Student: Which surface of the target, tubulin-specific chaperone A from Acytosteliales, does our nanobody cover?

The target sequence: MVLVSKSSTLASDLNRNLKVKIDSLKRLEKDYKYYQKELEEQKNTVQQFKNDSTKDEYDVKKQVEILDENKTMIIDTVKRLTDSVNILTDFLDDNQDKTESLEQYNEALELVERLYSEYLDGN

The starting nanobody: QVQLQESGGGLVQAGGSLRLSCAASERTISKYSIGWFRQGPGKEREFAAAIHRLVRITYYADSVKGRFTISRDNDKNTVYLQMNSLKPDDTAVYYCAAVRGRSFEALMLQESYDYWGQGTQVTVSS

Tutor: The surface to watch is a mostly helical patch toward the target's C-terminal end. Every structure and outcome we discuss is a model's prediction rather than an experimental measurement. Numbering runs sequentially along each chain, following no antibody scheme. Mutations are always in the nanobody, and each mutant is made from and compared with the baseline, the best design so far.

Student: What happens with Gly101→Asn and Ser103→Arg, both in the CDR3 loop?

Tutor: The starting design has no reliable placement on the target, so its contacts are unknown. This mutant underperforms in silico. Its own placement is also uncertain, leaving no contacts to explain why, and the start remains the baseline.

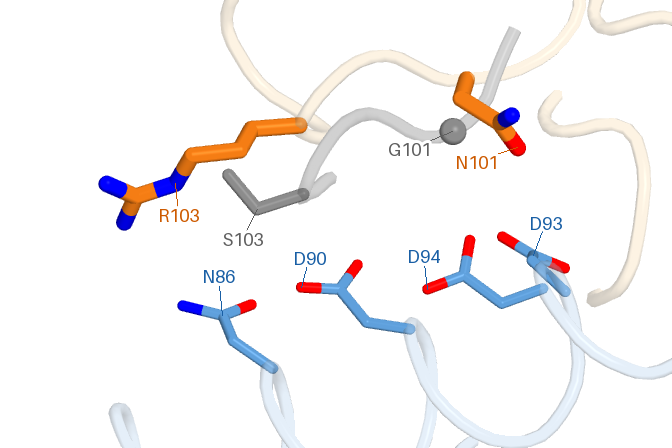
Ser103→Arg and Gly101→Asn, with old side chains in gray, new ones in orange, and target residues Asn86, Asp90, Asp93 and Asp94 in blue. Throughout, dashed lines are the polar contacts of just the one model drawn; the text follows the consensus of the predictions, so the two can differ.

Student: Suppose Ser103→Arg comes with Leu54→Tyr and Tyr59→Arg in CDR2?

Tutor: Again, the old residues have no known partners. The combination is predicted to diminish binding and is dropped. An aromatic ring at 54 and extra positive charge still leave the pose unsettled.

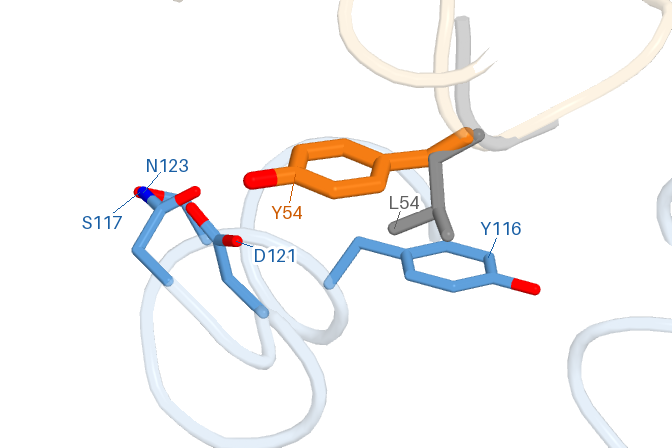
Leu54→Tyr near target Tyr116, Ser117, Asp121 and Asn123, with the old binder laid onto the new pose.

Student: And Arg53→Lys and Tyr59→Lys in CDR2, with Phe104→Met in CDR3?

Tutor: Predicted binding is essentially unchanged. Both aromatic rings become flexible chains and position 53 stays positive, but the nanobody cannot be placed convincingly before or after. We keep the starting design.

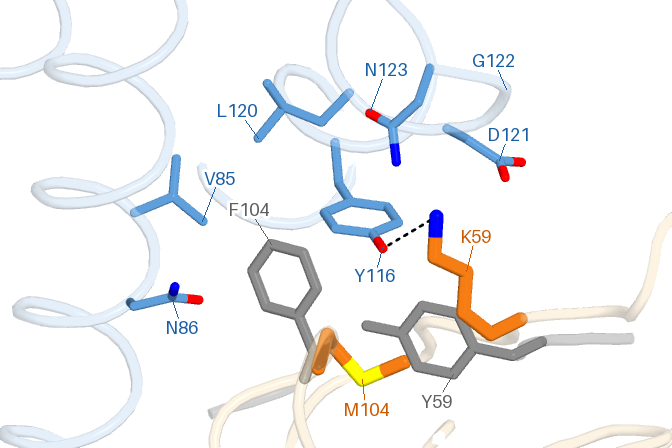
Phe104→Met and Tyr59→Lys beside target Val85, Asn86, Tyr116 and Leu120.

Student: How about Arg102→Leu, Ser103→Ala and Phe104→Trp?

Tutor: That is a predicted loss, and the baseline stands. This stretch of CDR3 becomes more hydrophobic, but without a dependable pose the cause remains open.

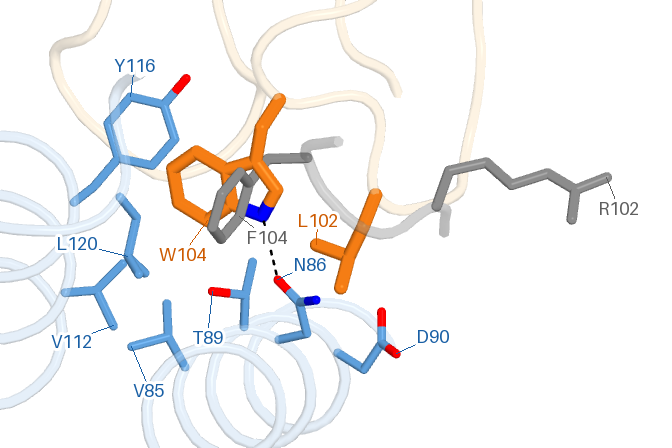
Phe104→Trp and Arg102→Leu with target Val85, Asn86, Thr89 and Tyr116.

Student: What of Ser33→Asn in CDR1, together with Ser103→Arg and Phe104→Leu?

Tutor: This mutant is predicted to boost binding greatly, and all three mutations enter the baseline. There is now a pose to interpret. Arg103 forms a salt bridge, a pairing of opposite charges, with target Asp83 and rests against target Asn86. Leu104 hydrogen-bonds through its backbone to that same asparagine and leans on target Tyr116. Asn33 makes no consistent contact.

Arg103 also appears in mutants that underperform, so it seems insufficient alone. Leucine may fit where the larger phenylalanine does not, letting the arginine reach its partner, though an indirect effect of Asn33 is also possible.

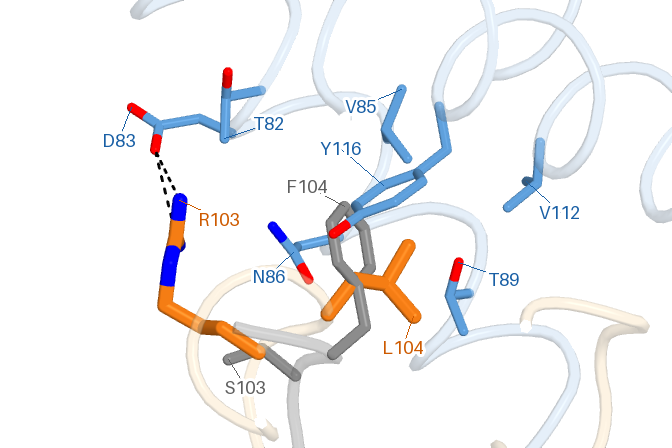
Phe104→Leu and Ser103→Arg among target Asp83, Val85, Asn86 and Tyr116.

Student: How do Arg53→His and Leu104→Thr fare?

Tutor: In the baseline, Arg53 makes a salt bridge to target Asp93 and a hydrogen bond to target Gln96, while Leu104 meets target Asn86 and Tyr116. The modelled interaction gets much weaker, so neither mutation stays. The pose becomes uncertain. Histidine is shorter than arginine and mostly neutral, and threonine offers less nonpolar surface than leucine; either could matter.

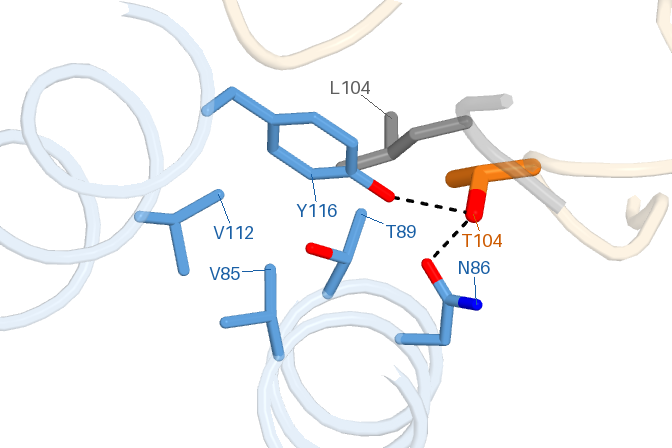
Leu104→Thr with target Val85, Asn86, Thr89, Val112 and Tyr116.

Student: What about Leu54→Phe, Arg103→Ala and Glu105→Arg?

Tutor: Leu54 nestles among target Leu92, Asp93, Gln96 and Leu109. In CDR3, Arg103 pairs with target Asp83, and Glu105 hydrogen-bonds to target Asn86. The result is a large predicted loss, and the mutant is discarded. No trustworthy placement remains. Alanine cannot form the salt bridge, though a crowded ring at 54 or the charge reversal at 105 may contribute too.

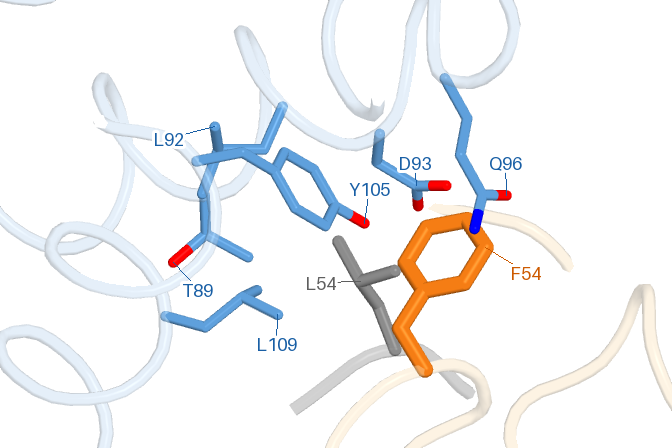
Leu54→Phe near target Leu92, Asp93, Gln96 and Leu109, with the mutant laid onto the earlier design's pose.

Student: And Val99→Ala, Arg103→Lys and Gln110→Glu, all in CDR3?

Tutor: Of the old residues, only Arg103 steadily touches the target, at Asp83 and Asn86. This set is predicted to be very damaging and is left behind. Lys103 only grazes target Asn86 and makes no salt bridge, while Ala99 and Glu110 find no lasting partner. Elsewhere, binder Tyr60 loses a backbone hydrogen bond to target Asn123. Positive charge alone may not replace arginine's longer reach and broad, hydrogen-bonding tip, although the other mutations could also shift the loop.

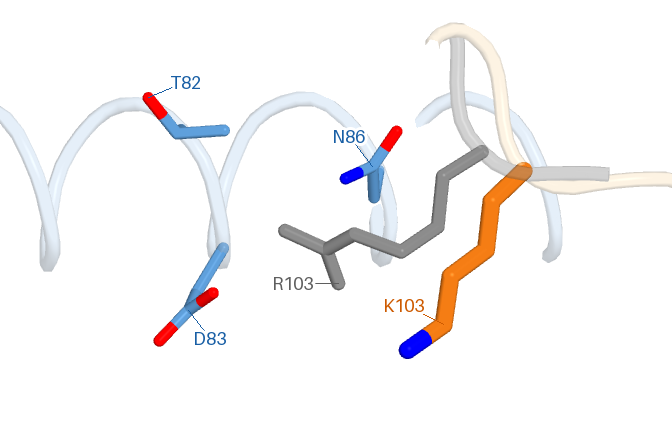
Arg103→Lys beside target Thr82, Asp83 and Asn86.

Student: What comes of Val55→Leu in CDR2 with Arg100→Phe in CDR3?

Tutor: Val55 sits against target Val112 and Glu113, and Arg100 just brushes target Asp93. The mutant underperforms badly in silico, leaving the baseline in place. Its contacts cannot be assigned. Leucine may be too long for valine's spot, or removing a positive charge near an acidic surface may be costly.

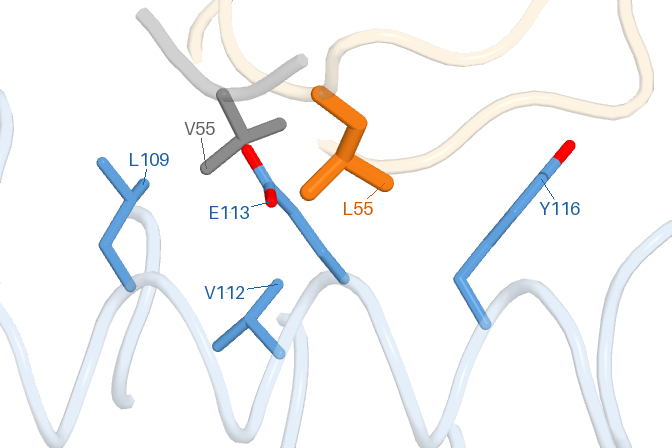
Val55→Leu with target Leu109, Val112, Glu113 and Tyr116.

Student: Consider Arg53→Glu, Arg56→Leu and Leu104→Gly.

Tutor: Arg53 engages target Asp93 and Gln96, and Leu104 target Asn86 and Tyr116. Arg56, in CDR2, lies along target Glu113, forming both a salt bridge and a backbone hydrogen bond. These mutations are predicted to diminish binding sharply, and none is kept. The pose is no longer clear. Plausibly, Glu53 repels target Asp93, Leu56 forfeits the charge pairing, and Gly104 removes packing while loosening the loop.

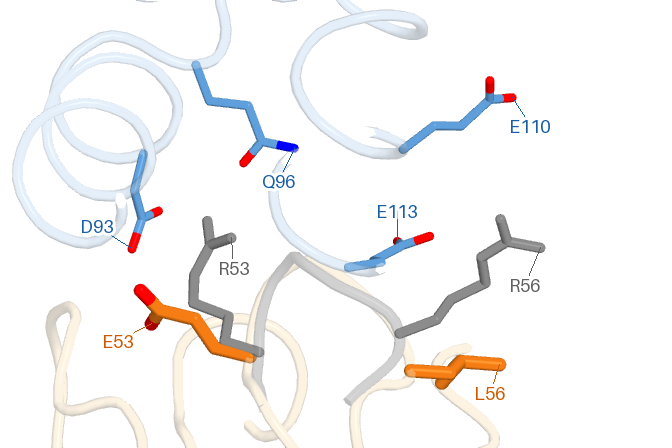
Arg56→Leu and Arg53→Glu near target Asp93, Gln96, Glu110 and Glu113, with the mutant laid onto the earlier design's pose.

Student: What about Arg53→Asn and Arg102→Gly?

Tutor: Arg53 has those links to target Asp93 and Gln96, whereas Arg102 has no stable partner on the target. This mutant outperforms the baseline in silico and replaces it. Asn53 hydrogen-bonds to target Asp93, and Gly102 lightly touches target Asn86.

The contacts do not readily explain the predicted gain: position 53 loses its salt bridge and its bond to target Gln96, and binder Tyr60 loses its backbone bond to target Asn123. Perhaps glycine lets CDR3 settle with less strain, or compact asparagine fits more easily, but the effects cannot be separated.

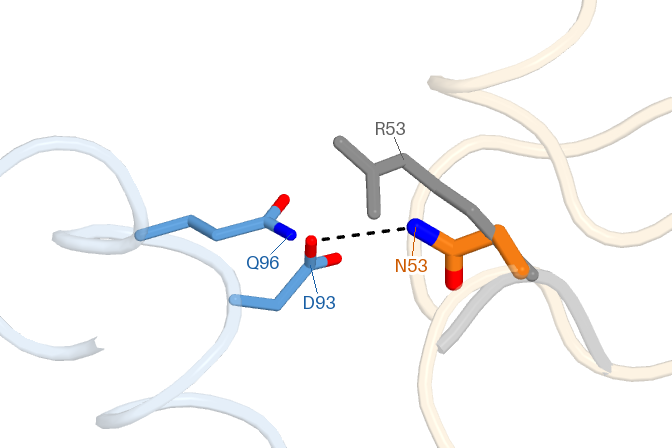
Arg53→Asn beside target Asp93 and Gln96.

Student: From that baseline, what do Leu54→Phe and Arg103→Ser do?

Tutor: Leu54 still lies among target Leu92, Asp93, Gln96 and Leu109, and Arg103 still meets target Asp83 and Asn86. The modelled interaction gets far weaker, so the pair is dropped. With no reliable pose, we can only infer that serine gives up the salt bridge and phenylalanine may fit poorly. Both mutants carrying Phe54 also lack Arg103, so the ring's own effect is unknown.

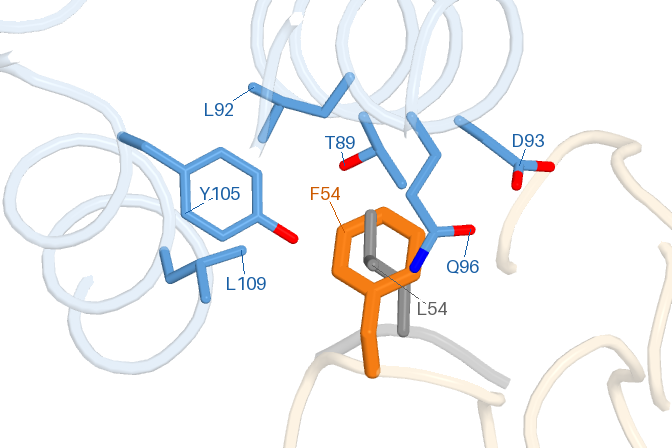
Leu54→Phe among target Leu92, Asp93, Gln96, Tyr105 and Leu109.

Student: And His52→Leu in CDR2, with Arg103→Thr and Leu104→Lys?

Tutor: His52 makes only glancing contact with target Thr89, while Arg103 and Leu104 span target Asp83, Asn86 and Tyr116. A steep predicted loss follows, and the baseline holds. The placement is doubtful, possibly because threonine cannot pair charges with the aspartate and lysine brings a charge where leucine packs.

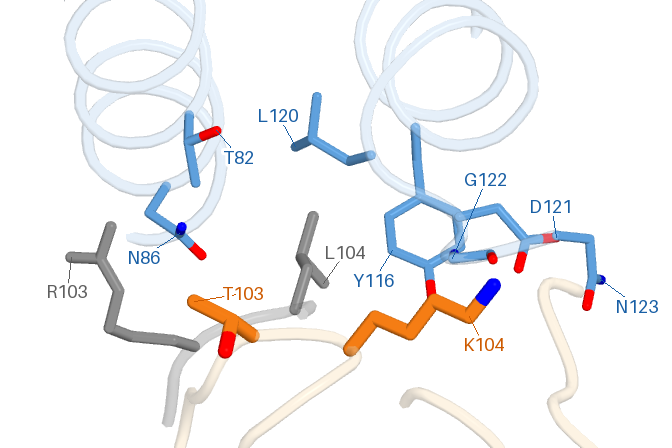
Leu104→Lys and Arg103→Thr near target Thr82, Asn86, Tyr116 and Leu120, with the mutant laid onto the earlier design's pose.

Student: How about Val55→Thr, Arg103→Leu and Glu105→Arg?

Tutor: Val55 contacts target Val112 and Glu113, and Arg103 bridges to target Asp83. Glu105 now rests on target Thr82 as well as bonding to Asn86. The trio is predicted to be severely damaging and is set aside. Its pose is unresolved. Likely costs include the missing salt bridge, a hydroxyl beside the target's valine, and the reversed charge at 105.

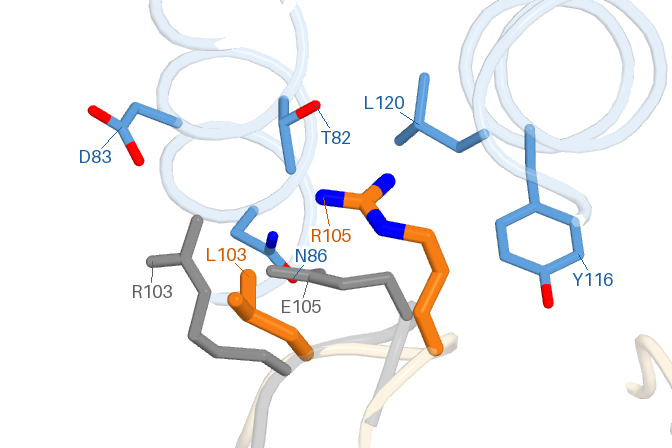
Glu105→Arg and Arg103→Leu near target Thr82, Asp83 and Asn86, with the mutant laid onto the earlier design's pose.

Student: What happens with Ile57→Val in CDR2 and Arg103→Thr?

Tutor: Ile57 presses against target Glu113 and Tyr116, and Arg103 meets target Asp83 and Asn86. In silico, this mutant underperforms by a wide margin and is not kept. It has no dependable placement. Valine is only one carbon smaller than isoleucine, so losing arginine seems the likelier cause, though that change is not isolated.

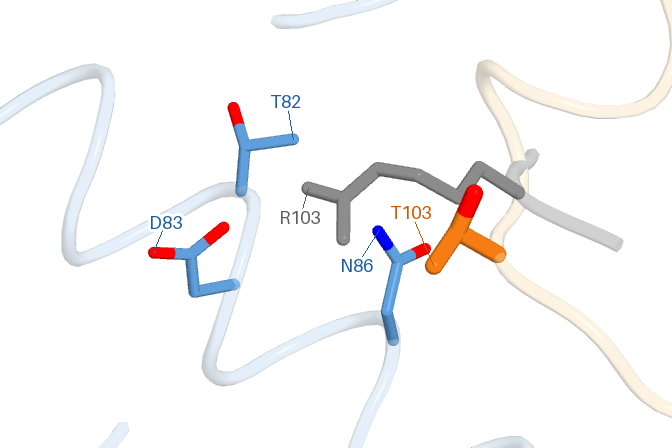
Arg103→Thr beside target Thr82, Asp83 and Asn86.

Student: Which design comes out best overall?

Tutor: The one carrying Ser33→Asn, Arg53→Asn, Arg102→Gly, Ser103→Arg and Phe104→Leu. It shows a large predicted gain over the start, with moderate confidence in its modelled interface.

Its sequence: QVQLQESGGGLVQAGGSLRLSCAASERTISKYNIGWFRQGPGKEREFAAAIHNLVRITYYADSVKGRFTISRDNDKNTVYLQMNSLKPDDTAVYYCAAVRGGRLEALMLQESYDYWGQGTQVTVSS

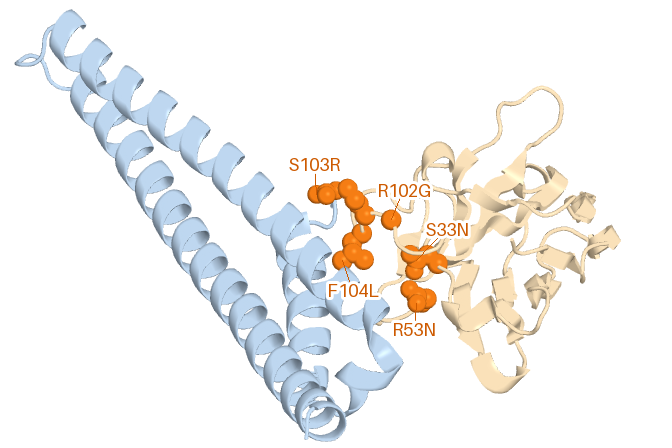
The whole final complex, with the target pale blue, the binder pale orange, and side chains that differ from the start as orange spheres.

Student: So what does this target want from a binder?

Tutor: The predictions favor polar partners for its acidic residues, combined with medium-sized aliphatic side chains against its helical surface. In CDR3, that means arginine at 103 for target Asp83, leucine at 104 against target Tyr116, and glutamate at 105 by target Thr82, all also engaging target Asn86.

In CDR2, they favor Leu54, Val55 and Ile57 along the target's Leu92, Leu109, Val112 and Tyr116, with the ring of binder Tyr59 also against that tyrosine. Arg56 complements target Glu113. Position 53 suits a hydrogen-bond donor for target Asp93, and neutral asparagine serves, at least alongside Gly102.

The clearest thing to avoid is replacing Arg103: every mutant that does so, even with lysine, suffers a large predicted loss. The predictions also disfavor polar residues or glycine at 104, arginine at 105, negative charge at 53, loss of Arg56, and extra bulk at 54 or 55. Each warning comes from combined mutations, so any single position's share remains an inference.